The target is an ACT domain-containing protein from Alphaproteobacteria: MTWPANDSGATRNWLFLVEMEDGADALLRALGPFPAQGARVARMAMEVSGDIARLEVEANGLDEERAAYLRTRLQQLASVRSVAAGWR

The starting binder is an antibody Fv with a heavy and a light chain: VH: QVQLVQSGAEVKKPGASVKVSCKASGYTFTDHDLNWMRQAPGQGLEWMGWIKPNSGLKTYADKFQGRVTFTLDTSISTAYMELSRLRSDDTAVYYCAREGFELLHLLLAFDIWGQGTLVTVSS VL: DVVMTQSPLSLPVTLGQPASISCRSSQSVLEFSGNSYLHWYLQKPGQSPQLLIYLASNRASGVPDRFSGSGSGTDFTLKISRVEAEDVGVYYCMQYDSGRSTFGQGTKLEIK

Co-folded model of the target and the binder:
């Protein structure tokens, strides 16, 4: 499903890769910043490899500045090892 | 201007411990994760693990699990690596390195390295 | 565990000639949003390593354009279009995945 052509002009379909400690508390803490920054989550998937959980989130409604801030906020979480952000 | 300055060379006997410091300057210490590497004389680089300064979250490479400890003193922008129960094959130059560039994209590359600390373990 | 294998381990090159260094991973290198988490470092004699190429193909700040990186999946290549005397040293590839980083064993580039 595609977004309307006129949504926010400068916004993109963002992908976030969040690597964090495996655990329900870590997952819940990682999800909170998305709505706080106005991100509309379109898809998420998680897999666990050893002691690392890798959460992929596809979100929209973010321009580059907000996506950068969201990445920074996620990176600052105590249980998060790394965060990457990109777009399609 | 951005620097990592490490403590000086050390000579240790087998069975002892060593603690190497890595002092950051020119950037916000808690914004960049740190990695530790070593390099035995004439050998390649070996990753020892990493630590996140804003939380203390860390990972040790399996080879060093149980012998290495990473710690921080954020008040002086300094990270420490302690290696215990030293053996002669721990003789190496030890490096700290900072992750990352100023980009949106995750780098997980080491853009700034300390000058290295030679640790010699001999009887 | 990921094993990174570099080839060749020793690379004598005539000044002004091209050089090519291979790095192969035992499993696919992490890729996200079109970027492979594979980096190259150069350690010049007597110096600390320095970042040369990040995310497979991007030159670090101050790195001359005669250096280029390429590859995906398990196979990566560093190329120097025209080797200069200052390029002497040991080249390392490194991958990151799931909280762990792994170096290749190094390729020593020498002028013959």
């Amino acid at each position: 499903m595609t977004w309307p052509a006129n949504d926010s002009g400068a916004t993109r379909n963002w992908l976030f890769l969040v690597e964090m400690e495996d655990g329900a508390d870590a997952l819940l803490r990682a999800l909170g910043p998305f709505p706080a920054q106005g991100a509309r989550v379109a898809r998420m998937a998680m897999e666990v490899s050893g002691d690392i959980a890798r959460l992929e989130v596809e979100a929209n409604g973010l321009d580059e500045e907000r996506a950068a801030y969201l990445r920074t906020r996620l990176q600052q979480l105590a249980s998060v090892r790394s965060v990457a952000a990109g777009w399609r | 201007q951005v620097q990592l300055v490490q403590s000086g060379a050390e000579v240790k006997k087998p069975g002892a411990s060593v603690k190497v410091s890595c002092k950051a300057s020119g950037y916000t210490f808690t914004d960049h994760d740190l990695n530790w590497m070593r390099q035995a004389p004439g050998q390649g680089l070996e990753w020892m693990g990493w630590i996140k300064p804003n939380s203390g979250l860390k990972t040790y490479a399996d080879k060093f699990q149980g012998r290495v400890t990473f710690t921080l003193d954020t008040s002086i922008s300094t990270a420490y690596m302690e290696l215990s129960r030293l053996r002669s094959d721990d003789t190496a130059v030890y490096y700290c390195a900072r992750e990352g560039f100023e980009l949106l994209h995750l780098l997980l590359a080491f853009d700034i390295w300390g000058q290295g600390t030679l640790v010699t373990v001999s009887s | 565990d990921v094993v990174m294998t570099q080839s060749p381990l020793s690379l004598p090159v005539t000044l002004g000639q091209p050089a090519s260094i291979s790095c192969r991973s035992s499993q696919s290198v992490l890729e996200f949003s079109g970027n492979s988490y594979l980096h190259w470092y150069l350690q010049k004699p007597g110096q600390s390593p320095q970042l040369l190429i990040y995310l497979a193909s991007n030159r670090a700040s101050g790195v001359p354009d005669r250096f280029s990186g390429s590859g995906s999946g398990t196979d990566f290549t560093l190329k120097i279009s025209r080797v200069e005397a200052e390029d002497v040293g040991v080249y390392y590839c490194m991958q990151y995945d799931s909280g762990r980083s792994t170096f290749g064993q190094g390729t020593k580039l020498e002028i013959k």

The site spans the target's strands around W14 to E21, R54 and R81 to W87, a helical face carrying A68, R71 and Q75, and the loop from L77 to V80. It mixes nonpolar surface with charged side chains. Numbering is sequential along each chain and follows no antibody scheme. All structures and binding changes here come from computation, and none is measured in the lab.

Binding with light F32L is predicted to worsen. In the starting design, this CDR-L1 phenylalanine lies against target L15, F16, L17, A84 and A85. The leucine candidate has no reliable modelled pose, so we can only infer that the smaller side chain covers the patch less well.

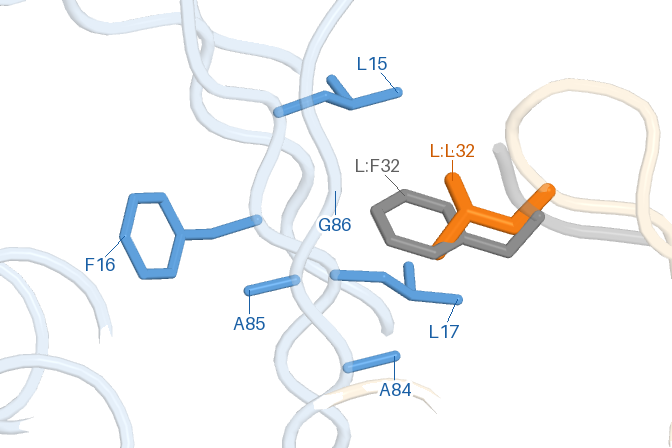
Light F32L beside target L15, F16, L17, A84 and A85, with the old side chain in gray, the new one in orange and target residues in blue. The close-ups each come from a single predicted structure, whose polar contacts are dashed; the text follows the consensus of the predictions, so the two can differ.

The light F32Y substitution reduces predicted affinity for the target. Tyrosine keeps the ring but adds a hydroxyl, which may be awkward to bury on a largely nonpolar patch. Again the pose is too uncertain to check, and the phenylalanine stays.

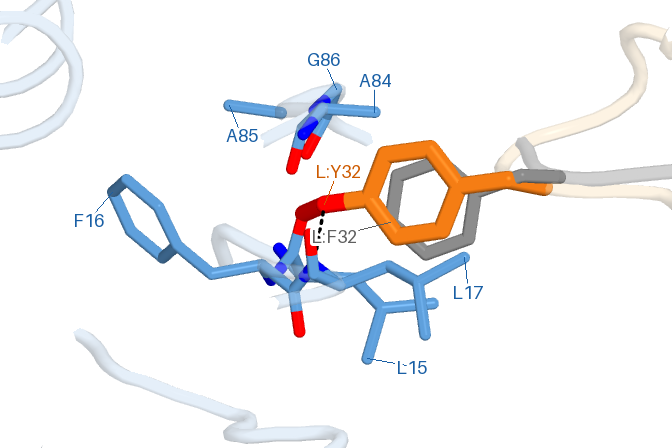
Light F32Y with target L15 to L17 and A84 to G86.

The heavy H105I + L106G variant is a keeper, predicted to bind the target better. In CDR-H3, H105 only grazes target A85, and isoleucine brushes R71 and A84 as well. Heavy L106 rests on target S82, V83 and A84, whereas glycine makes only faint contact with R71, V83 and A84.

Elsewhere, light S33 gains a hydrogen bond to the backbone of target W87, and the light S98 backbone gains one to target E19. Shedding bulk may let the whole antibody settle differently, but neither mutation can be credited alone. Both enter the parent sequence, the best design so far and the base for the next candidate.

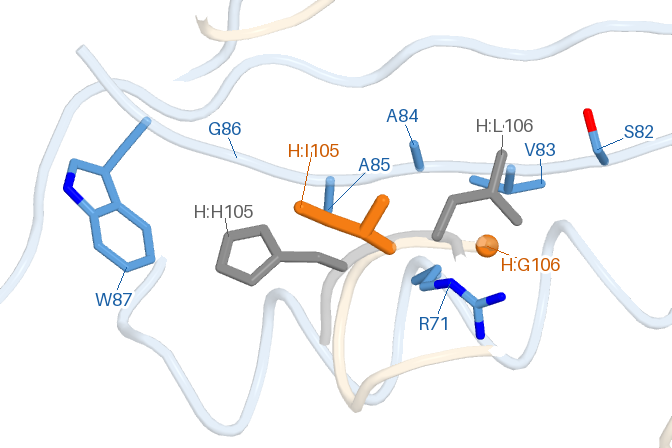
Heavy H105I + L106G with target R71 and S82 to W87.

When heavy L57Q is introduced into the parent sequence, predicted binding declines. This CDR-H2 leucine leans on target E21 and S79. Glutamine keeps only E21, and the bond from light S33 to target W87 also disappears. A polar amide seems a poorer packing surface here, and leucine is retained.

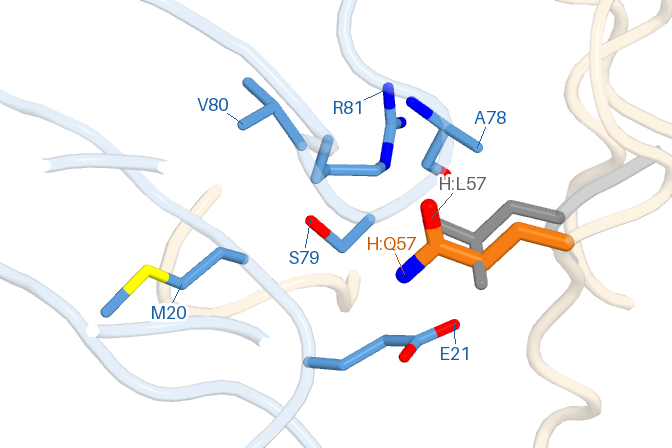
Heavy L57Q near target E21 and A78 to R81.

Binding with heavy K52W worsens sharply in the prediction. The lysine, also in CDR-H2, sits against target V80, while the tryptophan candidate cannot be placed with confidence. A rigid double ring plausibly fails to fit where a slender, flexible chain does.

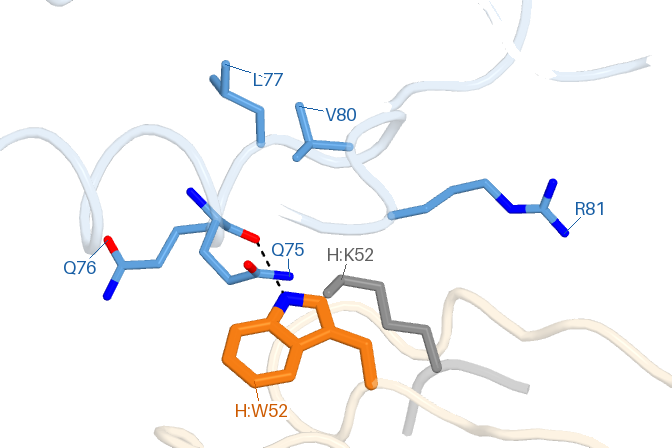
Heavy K52W with target Q75, Q76, L77, V80 and R81.

The heavy L57M substitution is about neutral for predicted affinity. Methionine keeps the contact with target E21 and trades S79 for R81. Set beside the glutamine result, this suggests that nonpolar character matters more here than exact shape. With no clear gain, the parent sequence keeps leucine.

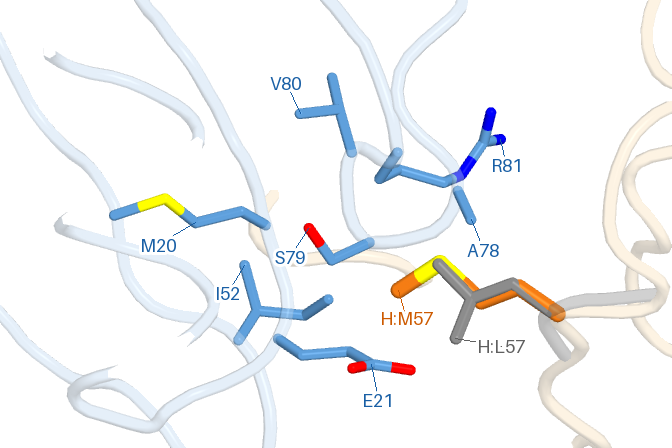
Heavy L57M with target E21, S79 and R81.

The light F32L variant, now built on heavy H105I + L106G, is one to drop, with far weaker predicted binding. The parent's ring still covers target L15 to L17, A84 and A85, and leucine again yields no trustworthy pose. The altered CDR-H3 does not appear to make that ring dispensable.

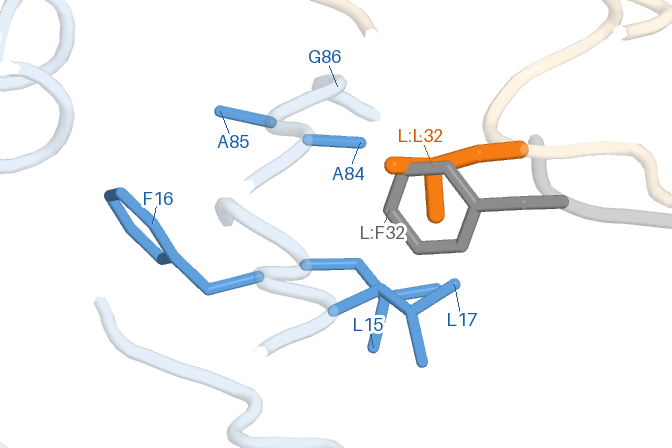
Light F32L against target L15, F16, L17, A84 and A85.

When heavy W50Q goes into the parent sequence, computed binding falls steeply. The CDR-H2 tryptophan lies against target R81, and a broad aromatic face is a good partner for arginine's flat, charged tip. Losing that face is a likely cause, though the candidate's own pose is unresolved.

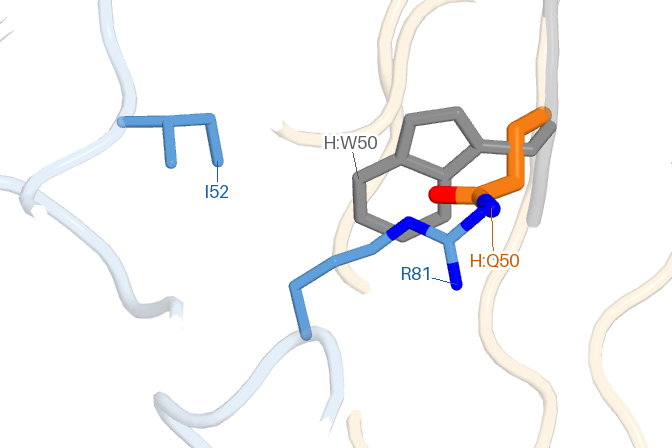
Heavy W50Q, laid onto the earlier design's pose, with target I52 and R81.

Binding with heavy W50E is expected to be much worse. Glutamate could in principle form a salt bridge with target R81, yet no convincing complex emerges. Taken with glutamine, it suggests that opposite charge cannot replace the size and packing of tryptophan here.

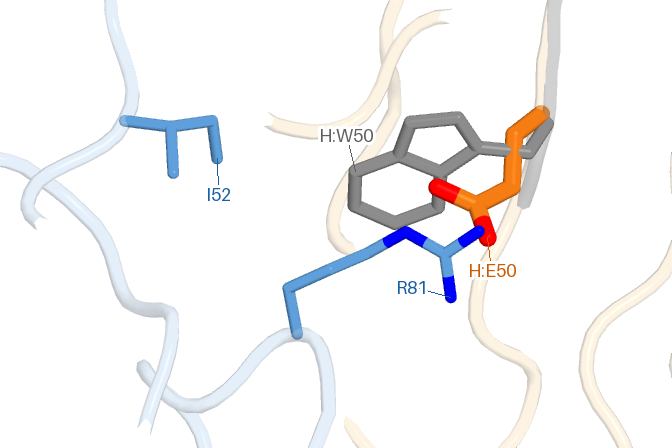
Heavy W50E, overlaid on the earlier design's pose, beside target I52 and R81.

The heavy G106R substitution lowers modelled affinity. Where glycine hardly meets the target, arginine packs against Q75 and V83, but it also brings a positive charge close to target R71. The light S98 backbone loses its bond to target E19 too. Repulsion probably outweighs the added packing.

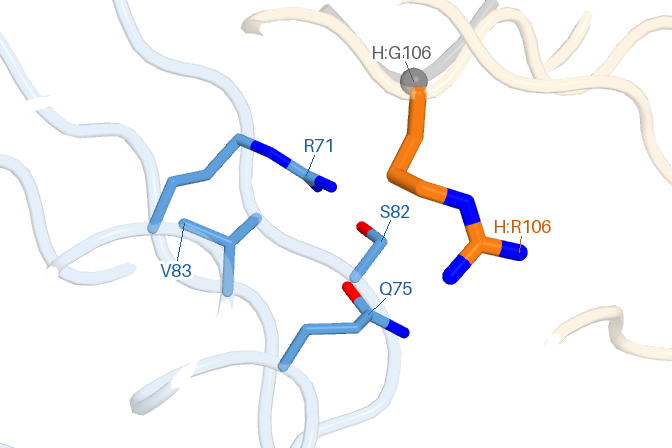
Heavy G106R with target R71, Q75, S82 and V83.

The light S33L variant earns its place, with better predicted binding. Serine's hydrogen bond to the target W87 backbone gives way to leucine packing against target L15 and G86, while heavy S55 loses a bond to the backbone of target A78. Extending the nonpolar contact beside light F32 seems worth more than those bonds. The mutation joins the parent sequence.

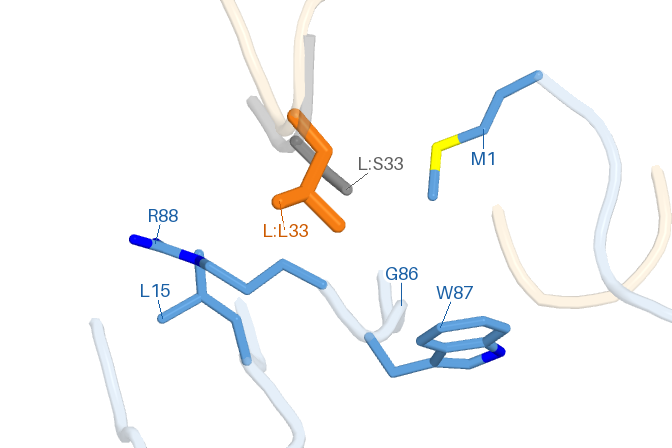
Light S33L with target L15, G86, W87 and R88.

When light Y96D is introduced, predicted binding declines dramatically. The CDR-L3 tyrosine both presses against target E19 and hydrogen-bonds to it, whereas aspartate finds no lasting contact. It is shorter, and its charge would be expected to repel E19. Light L33 picks up target R88 and heavy K52 loses target V80, and the candidate is set aside.

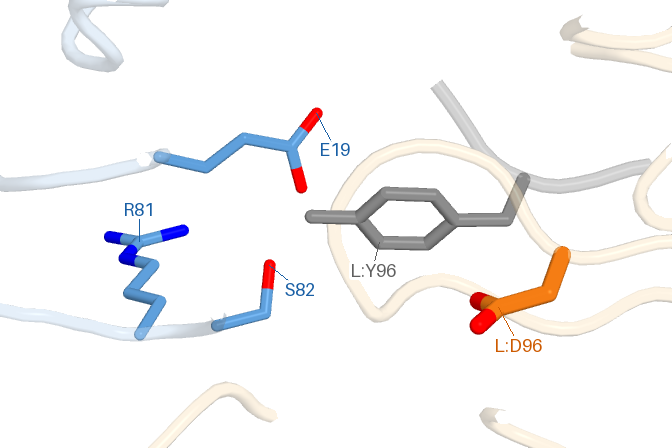
Light Y96D with target E19, R81 and S82.

Binding with heavy G106D is predicted to improve. Glycine only skims target R71 and V83. Aspartate forms a salt bridge with R71, packs against S82, and hydrogen-bonds to the V83 backbone through both its own backbone and its side chain. Heavy S55 regains its bond to target A78 and heavy L104 reaches target A67, although heavy K52 lets go of target R81.

Arginine and aspartate move the prediction in opposite directions from glycine, which points to the charge facing R71 as an important factor. Aspartate is carried forward.

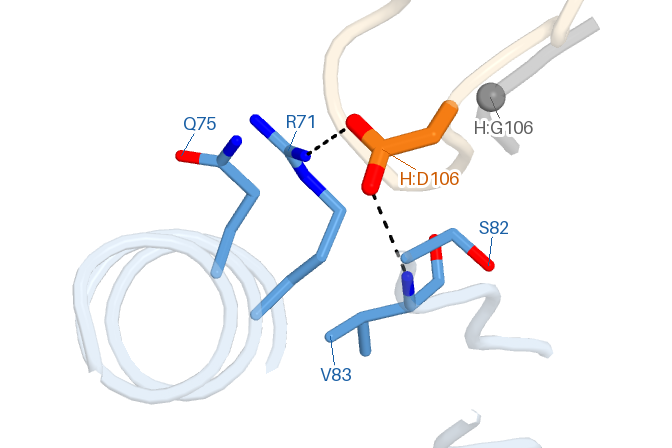
Heavy G106D with target R71, Q75, S82 and V83.

The heavy N54G substitution leaves predicted affinity about where it is. This asparagine bonds to the target Q76 backbone in the starting design, but in the parent sequence it merely brushes Q75 and Q76. Glycine has no stable contact, and heavy K52 shifts from target V80 to A78 and the Q75 backbone. The side chain seems to contribute little, and the parent is unchanged.

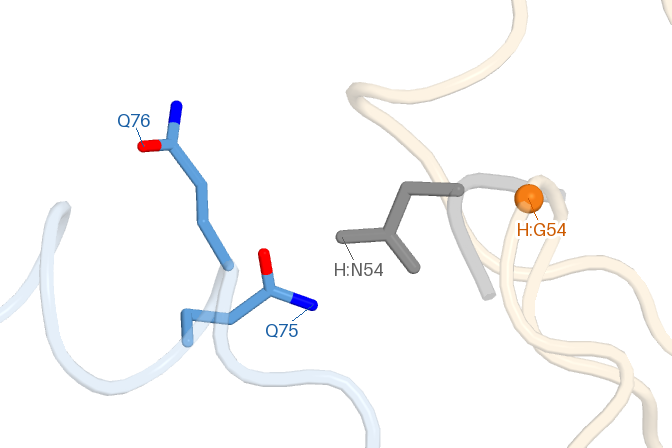
Heavy N54G near target Q75 and Q76.

The light F32L variant, this time with light L33 and heavy D106 present, is another to drop, as it is predicted to bind worse. Here the contacts can be read: of the patch that phenylalanine covers, leucine reaches only target L17. Light L33 moves from target G86 onto L17 and A84, apparently without making up the difference, and light L30 loses target R54.

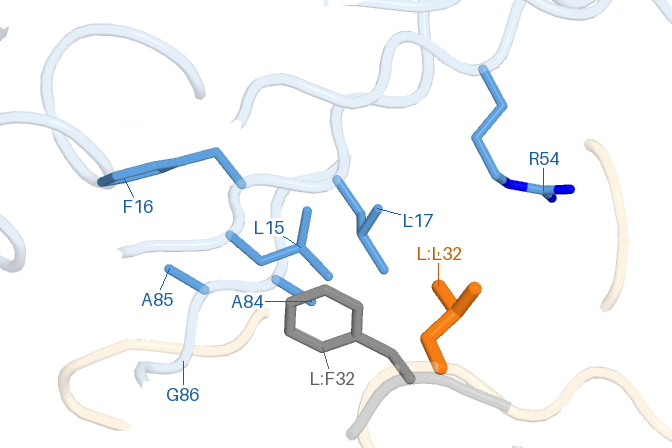
Light F32L with target L15 to L17, R54 and A84 to G86.

When heavy L103Y + light F32Y is introduced into the parent sequence, computed binding declines. Heavy L103 rests on target A68 and bonds to R71 through its backbone, while tyrosine instead packs and hydrogen-bonds with target E64. Light Y32 keeps target F16 and L17 and adds hydrogen bonds to E56 and the F16 backbone, but gives up L15, A84 and A85.

Heavy L104 also loses target A67, and light L30 loses target R54. The new polar contacts seem not to repay the lost packing. The blame cannot be divided between the mutations, though light F32Y alone also fares worse in the starting design.

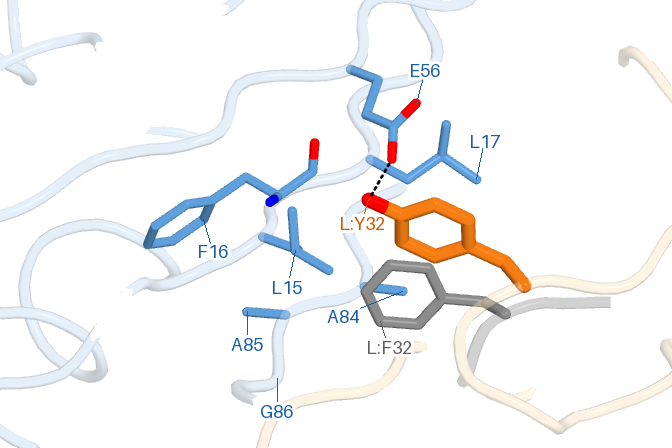
Light F32Y with target L15 to L17, E56, A84 and A85.

The best design overall carries heavy H105I + L106D and light S33L, and is predicted to bind far better than the start, with a confidently modelled interface: VH: QVQLVQSGAEVKKPGASVKVSCKASGYTFTDHDLNWMRQAPGQGLEWMGWIKPNSGLKTYADKFQGRVTFTLDTSISTAYMELSRLRSDDTAVYYCAREGFELLIDLLAFDIWGQGTLVTVSS VL: DVVMTQSPLSLPVTLGQPASISCRSSQSVLEFLGNSYLHWYLQKPGQSPQLLIYLASNRASGVPDRFSGSGSGTDFTLKISRVEAEDVGVYYCMQYDSGRSTFGQGTKLEIK

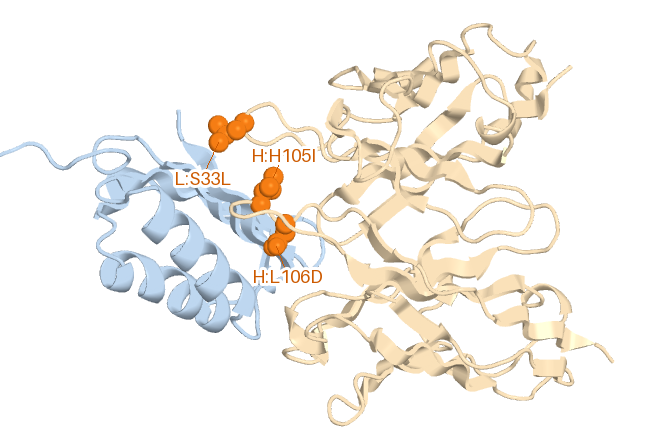
The final complex, with the target in pale blue, the binder in pale orange and side chains that differ from the start as orange spheres.

The predictions favor a binder anchored by aromatic side chains: phenylalanine at light 32 across target L15 to L17, A84 and A85, tryptophan at heavy 50 against target R81, and tyrosine at light 96 on target E19. Around them, acidic residues meet the target's arginines. Heavy D106 pairs with R71 and also grips the V83 backbone. Heavy D33 and E99 pair with R81, and light D97 with R54, though no candidate tests those pairs.

Nonpolar side chains fill out the interface, with leucine at light 33, leucine or methionine at heavy 57, and heavy L103 and L104 against the target helix. Heavy 54 tolerates losing its side chain. The predictions argue against shrinking the aromatic anchors, adding a hydroxyl at light 32, or placing a bulky ring at heavy 52 or an amide at heavy 57. They also disfavor a positive charge at heavy 106 and a negative one at light 96, where each would face a like charge on the target.